The target was a DUF1642 domain-containing protein from Lacticaseibacillus.

Target sequence: MSEEKLYAVKNDEGKYWDFGSDNGDFWTVCDNIRPTATCEKEAKQVSASFGGHVVTLVEEPKKVVLTEEQAKIVENANMDKYPASYIFEPARCCDDEKLLIQALANGYTVAKKKRYLLPMEGFGEHQGYSYMEDGIWYINTAPTQDYAVKHGYTVTKDEYDSAPNWVKILKPVEVTDDGIR

Starting minibinder sequence: SDDLIRQLQFLLDNMKDPPDPWIVAFIQSTFEQNGKSFTEEEVKEIIKEYVAKKMTPTEFIEVMKSR

The two are predicted to dock like this:
Amino acid sequence: MSEEKLYAVKNDEGKYWDFGSDNGDFWTVCDNIRPTATCEKEAKQVSASFGGHVVTLVEEPKKVVLTEEQAKIVENANMDKYPASYIFEPARCCDDEKLLIQALANGYTVAKKKRYLLPMEGFGEHQGYSYMEDGIWYINTAPTQDYAVKHGYTVTKDEYDSAPNWVKILKPVEVTDDGIR
Amino acid sequence: SDDLIRQLQFLLDNMKDPPDPWIVAFIQSTFEQNGKSFTEEEVKEIIKEYVAKKMTPTEFIEVMKSR
């Protein structure tokens, strides 16, 4: 799939050879007229004659998609003193070790579950919202739905489906995922 | 539990008259977890008493415990 390669020459100052320079200033940071060659031999000849080393450029790999649970594992692994050991723990990662390693090395995106607000009628000036955290159901108020979303006063469908009767009386409102915030 | 009692107190301080159905169900569930079963009608009647007598949330809780 990613069969096309480009080549640059980079020196120890972090500058790149300009294969198309017409003013005699061949080493630049970002203003190259022709920053790459399609022929590896051309790049190697430049490196041999003028210094620096050849850099092979490939298309950035597509990021793997993780669940929210998998993403938490990768985040925790990245903070651990021994990330590989964290990922390889048998109880945690038996079926998805390769996926998590790829995510740690190359980055990832998260397939977010739909979330819902549970607005609670019957309060005065502020709107109440119910949500679950660590198996406990809470009630909090928020001045706006946006505030409630930002502060995590939301539930997944699974949380709502397993909720006590007083929660199930509430009418869920789907949260649009804007991912920007 | 202290978290449940705090939430009940918050609810009683902020509820409208008449209470929404979820409020009745929440109160019923709260006391069921503490070994006291009430019907919806029993809860509604105690809520009416709470409003009429202008009880404190502490007094409401004691009435629920005593019945």
């Amino acid at each position: 799939m990613s069969e096309e390669k480009l080549y640059a020459v980079k020196n120890d100052e972090g500058k790149y050879w300009d294969f198309g320079s017409d003013n005699g200033d061949f080493w630049t940071v970002c203003d190259n007229i022709r920053p790459t060659a399609t022929c590896e031999k051309e790049a190697k000849q430049v490196s041999a004659s003028f210094g620096g080393h050849v850099v092979t450029l490939v298309e950035e790999p597509k990021k793997v998609v993780l669940t929210e649970e998998q993403a938490k594992i990768v985040e925790n692994a990245n903070m651990d003193k021994y990330p590989a050991s964290y990922i390889f723990e048998p109880a945690r990662c038996c079926d998805d070790e390769k996926l998590l390693i790829q995510a740690l090395a190359n980055g990832y995106t998260v397939a977010k579950k739909k979330r819902y607000l549970l607005p609670m009628e019957g309060f005065g000036e502020h709107q109440g919202y119910s949500y679950m955290e660590d198996g406990i159901w809470y009630i909090n108020t928020a001045p706006t739905q946006d505030y409630a979303v930002k502060h995590g006063y939301t539930v997944t469908k699974d949380e709502y489906d397993s909720a006590p009767n007083w929660v199930k009386i509430l009418k869920p409102v789907e949260v649009t995922d804007d991912g920007i915030r | 539990s202290d978290d449940l009692i705090r939430q009940l107190q918050f609810l009683l301080d902020n509820m409208k008259d008449p209470p929404d159905p979820w409020i009745v169900a929440f109160i019923q569930s709260t006391f069921e977890q503490n070994g006291k079963s009430f019907t919806e009608e029993e809860v509604k009647e105690i809520i009416k008493e709470y409003v009429a007598k202008k009880m404190t949330p502490t007094e409401f809780i004691e009435v629920m415990k005593s019945r």

All structures and outcomes here were predicted by computation, and none was checked by experiment.

Binding-wise, the D20I/W22L/A25Y variant was predicted to be impaired. In the starting binder, W22 on helix 2 lay against the target's M120, F123, I169 and L170 and hydrogen-bonded to the backbone of E121. The binder's loop residue D20 sat near the like-charged E121, and its A25 rested on the target's W166. The variant could not be placed reliably. Leucine lacks tryptophan's breadth and hydrogen-bond donor, which may have outweighed any relief of charge repulsion, though the substitutions were not separated.

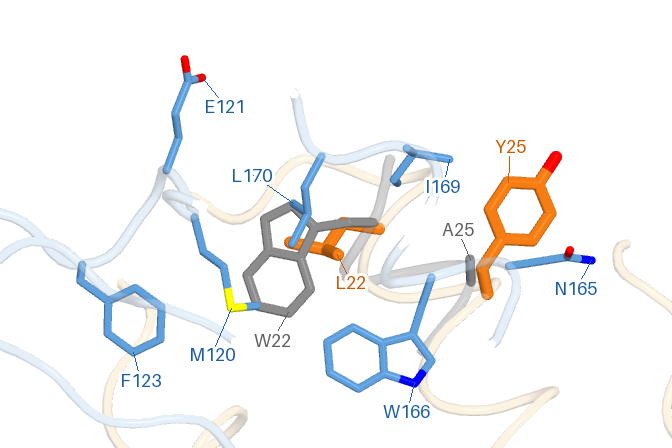
Close-up of W22L/A25Y near target residues M120, E121, F123, W166 and I169, with old side chains in gray, new ones in orange and target residues in blue. These views use one predicted model apiece and draw its polar contacts as dashes; some don't hold up in repeat predictions, and the text doesn't count them.

When K16F was introduced, the modelled complex was about as tight as before. The binder's loop lysine had touched the target's G122 and shared a backbone hydrogen bond with it. Phenylalanine lay against G122 and G124 without that bond, and the binder's N14 lost contact with the target's F123. Gains and losses may have cancelled, and K16 was kept.

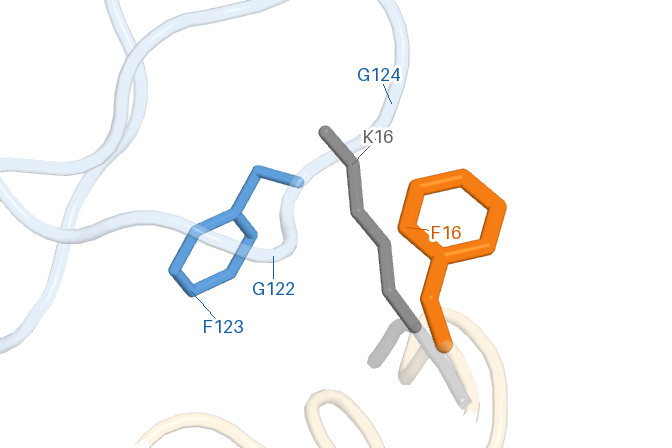
Close-up of K16F with target residues G122, F123 and G124.

Swapped into the starting design, L11Y/W22T impaired predicted binding. L11, on the binder's helix 1, had only grazed the target's F123, whereas W22 had covered a whole hydrophobic patch. No dependable binding mode emerged. A small, polar threonine seemed a poor substitute for the indole ring, although the tyrosine may also have contributed.

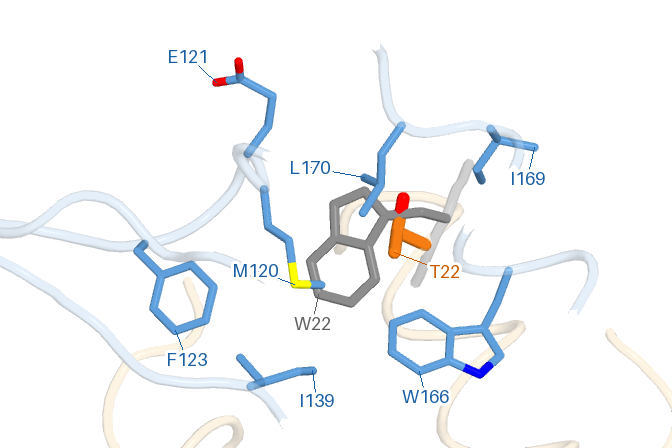
Close-up of W22T with target residues including M120, E121, F123, I169 and L170.

The verdict on F10Y/A25I was a roughly equivalent binder in the prediction. On helix 1, F10 had contacted the target's F123 and T141, and tyrosine kept only F123. Isoleucine at binder position 25 reached beyond the target's W166 to N165 and I169. That wider coverage may have offset a loss at position 10, and neither substitution was retained.

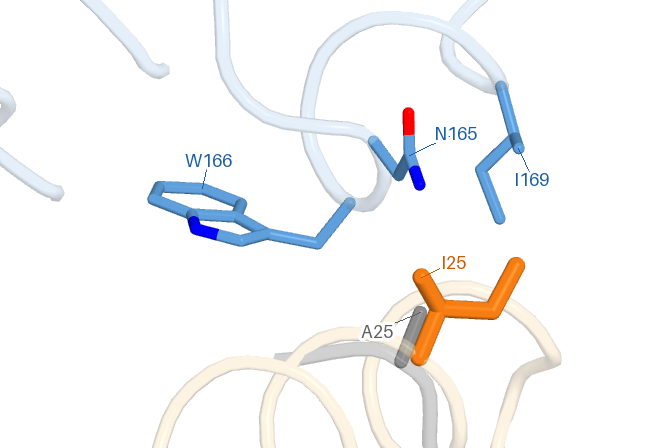
Close-up of A25I with target residues N165, W166 and I169.

With A25W alone, computed affinity decreased relative to the best design so far, still the starting sequence. Alanine had fitted against the target's W166, but with tryptophan the binder had no well-defined placement. Since isoleucine had been accommodated here, the likely problem was a ring too bulky for the space beside the target's helix.

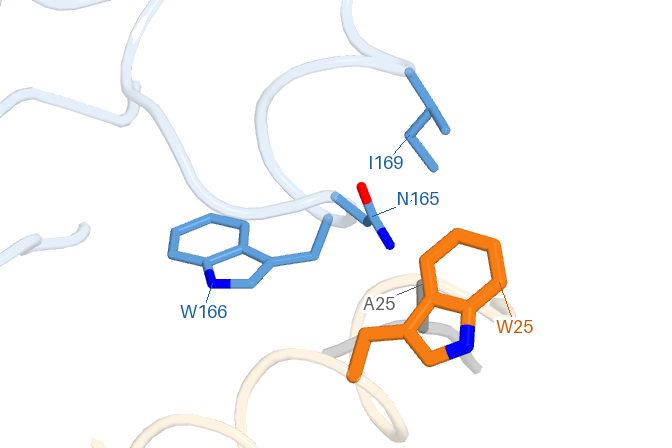
Close-up of A25W with target residues N165, W166 and I169.

In binding terms, D20E/W22I was predicted to be impaired. Glutamate preserved the binder's negative charge near the target's E121, while isoleucine could offer neither the flat surface nor the hydrogen bond of W22. The binder's position became uncertain. Each variant lacking W22 had now fared worse, suggesting that the tryptophan was an anchor, although it was never replaced alone.

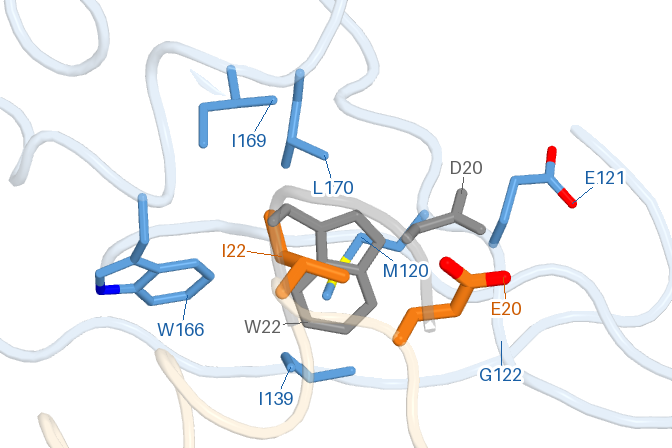
Close-up of W22I/D20E with target residues including M120, E121, I169 and L170.

When S29E was introduced, the predicted complex was tighter. Serine on the binder's helix 2 had hardly reached the target's W166. Glutamate lay against N165 and W166, hydrogen-bonding to the backbone of both and to the N165 side chain. These target residues begin a helix, where free backbone NH groups suit a carboxylate, so the glutamate plausibly acted as a cap. This variant became the best design so far.

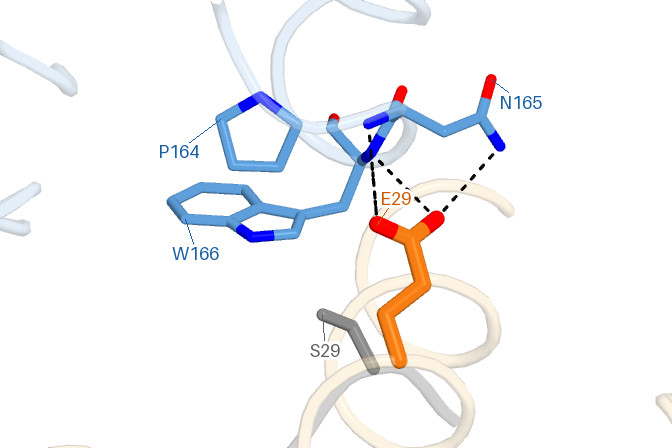
Close-up of S29E with target residues P164, N165 and W166.

Added to the S29E design, Q7T/A25G greatly impaired modelled binding, leaving no trustworthy arrangement of the complex. The binder's Q7, on helix 1, had bonded to the backbone of the target's W137 and I139 at the start, but in the S29E design it only brushed W137 and Y138. Threonine would have less reach toward that strand. Glycine removed the methyl group resting on the target's W166 and may have loosened helix 2. Either substitution could have been responsible.

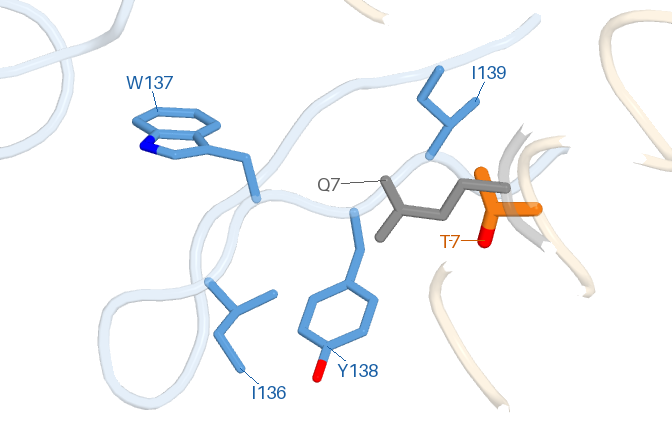
Close-up of Q7T with target residues I136, W137, Y138 and I139.

R6Y/I23P/F26M was judged a much poorer binder in the prediction, and no convincing complex formed. The binder's R6 and I23 had made no consistent target contact, while F26 on helix 2 had leaned on the target's W166. Methionine gave up that aromatic pairing, and proline may have distorted the helix right beside W22. Their separate effects remained unknown.

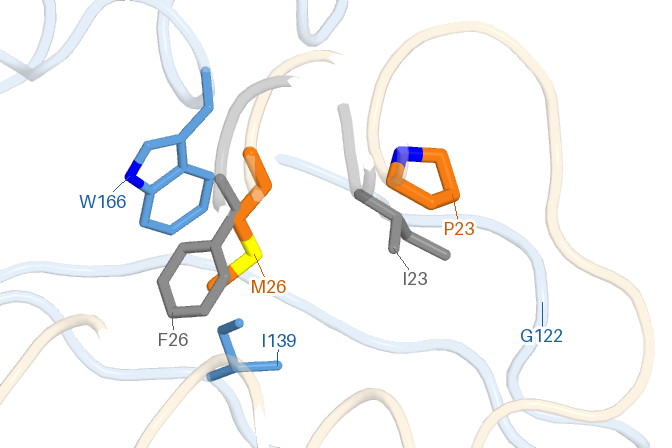
Close-up of F26M/I23P with target residues G122, I139 and W166.

With E29R, expected affinity fell far below that of the best design so far. The binder's glutamate had hydrogen-bonded to the target's N165 and W166, and with arginine the binder no longer docked reliably. A positively charged hydrogen-bond donor is ill suited to the start of a helix, so this single substitution supported the capping interpretation.

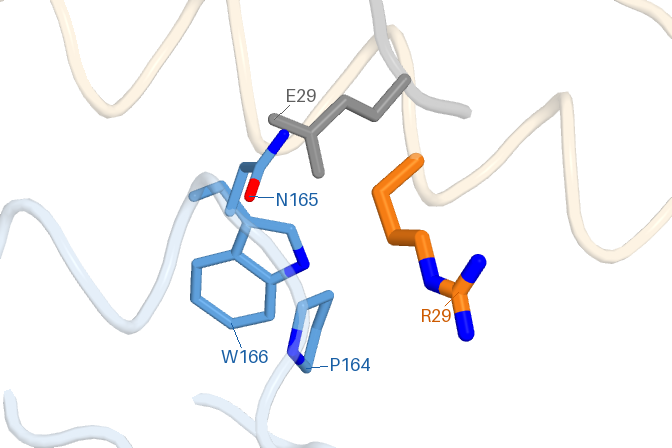
Close-up of E29R with target residues P164, N165 and W166.

Binding-wise, the D3L variant was predicted to be improved. Aspartate near the start of the binder's helix 1 had made no lasting contact, whereas leucine settled against the target's Y138, a natural partner for a nonpolar side chain. The binder's N14 also gained a backbone hydrogen bond to the target's G124. D3L was carried forward with S29E.

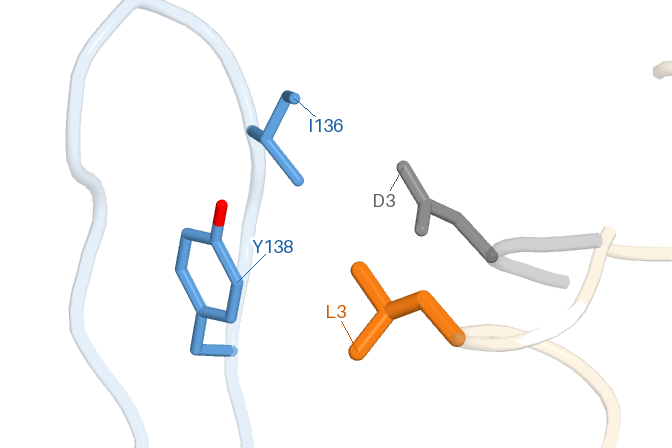
Close-up of D3L with target residues I136 and Y138.

When K16A/F26Y/E29I was introduced, the computed complex was far weaker and its geometry unresolved. The binder's K16 had lain along the target's G122, F123 and G124, and F26 against I139 and W166. Alanine shortened the former, and tyrosine added a hydroxyl to a largely nonpolar contact. Isoleucine could not reproduce the hydrogen bonds of E29, a plausible cause of the decline, though not an isolated one.

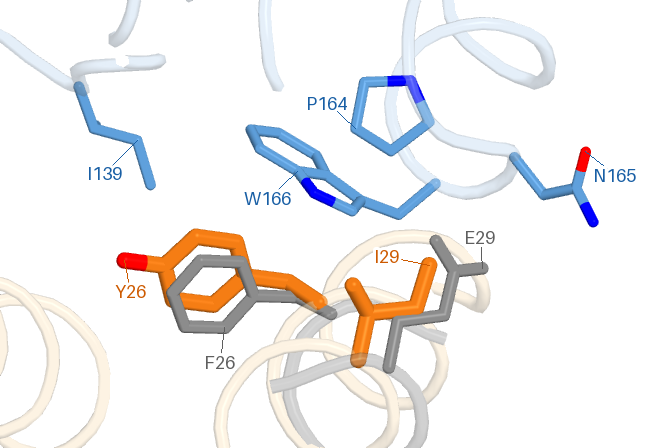
Close-up of E29I/F26Y with target residues I139, P164, N165 and W166.

Swapped into the best design so far, Q7M/N14V reduced predicted binding. The binder's methionine touched the target's Y138 and I139 but lacked glutamine's hydrogen bond to the I139 backbone. N14 had contacted the target's F123 and bonded to G124, whereas valine only skimmed G122 and F123. The binder's K16 also lost its hold on G122. Nonpolar contact apparently did not repay the lost hydrogen bonds.

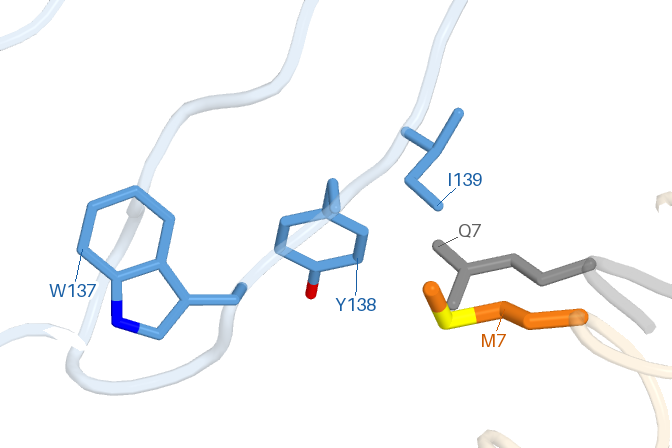
Close-up of Q7M with target residues W137, Y138 and I139.

The predicted verdict on L3H/M15I/A25L was an improved binder. Histidine kept the contact with the target's Y138, added I136 and hydrogen-bonded to the W137 backbone. Leucine at binder position 25 extended from the target's W166 to I169. In the binder's loop, M15 had grazed the target's G122, and isoleucine made no consistent contact. The gains at positions 3 and 25 presumably outweighed the loss of F10's contacts with the target's F123 and T141 and of N14's bond to G124. All three substitutions were kept, with no way to divide the credit.

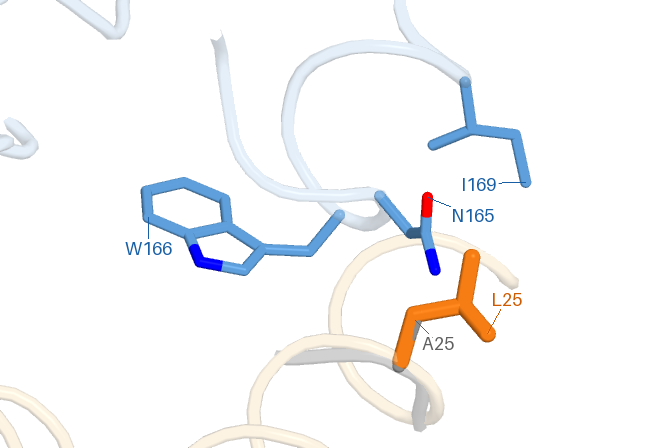
Close-up of A25L with target residues N165, W166 and I169.

With P21S/I46Y, modelled affinity increased relative to the best design so far. The binder's loop proline had just reached the target's I169, and serine touched I169 and E121 only lightly. Position 46, on helix 3, made no regular target contact before or after. Elsewhere, the binder's F10 gained contact with the target's N140 and T141, and N14 with F123. Meanwhile D20 lost contact with the target's E121, W22 with I139, and E29 lost its bond to the N165 backbone. These contacts did not clearly explain the gain. Both substitutions were retained.

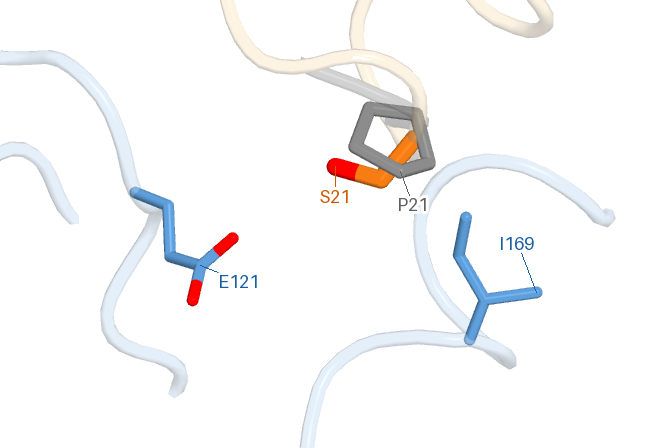
Close-up of P21S with target residues E121 and I169.

The best design overall carried D3H/M15I/P21S/A25L/S29E/I46Y. It was predicted to bind far better than the starting design, with a confidently modelled interface.

Final sequence: SDHLIRQLQFLLDNIKDPPDSWIVLFIQETFEQNGKSFTEEEVKEYIKEYVAKKMTPTEFIEVMKSR

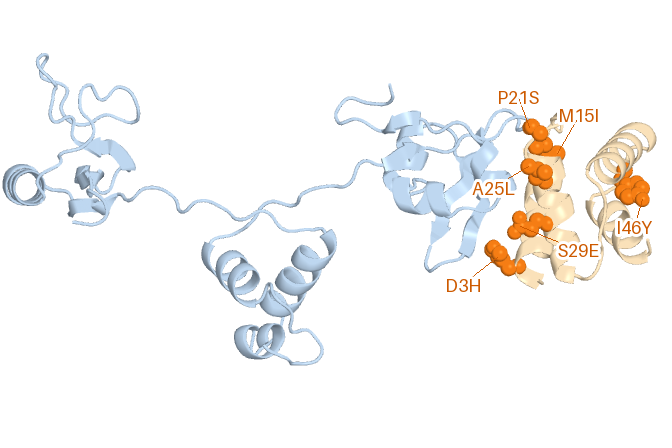
The whole final complex, with the target in pale blue, the binder in pale orange and side chains that differ from the start as orange spheres.

Overall, the predictions favored a binder that covered the target's hydrophobic surface and hydrogen-bonded to the exposed backbone around it. On helix 2, they favored tryptophan at position 22, spanning the target's M120, F123, I169 and L170 and bonding to E121, with F26 against I139 and W166. Position 25 suited a medium aliphatic side chain such as leucine. Position 29 favored glutamate near the target's N165 and W166, although only its contact with W166 persisted in the final model, so capping may not have been the whole explanation.

On helix 1, the predictions favored leucine or histidine at position 3 beside the target's Y138, glutamine at 7 bonding to the I139 backbone, and F10 over I139, N140 and T141. The binder's L11, N14 and I15 ended up against the target's F123, with the backbones of K16 and D17 bonded to G122.

The clearest things to avoid, because they were tested singly, were tryptophan at binder position 25 and arginine at 29. Combined substitutions also argued, less directly, against shrinking W22, replacing Q7 or F26, removing the hydrogen bonding of N14, and putting glycine or proline into helix 2.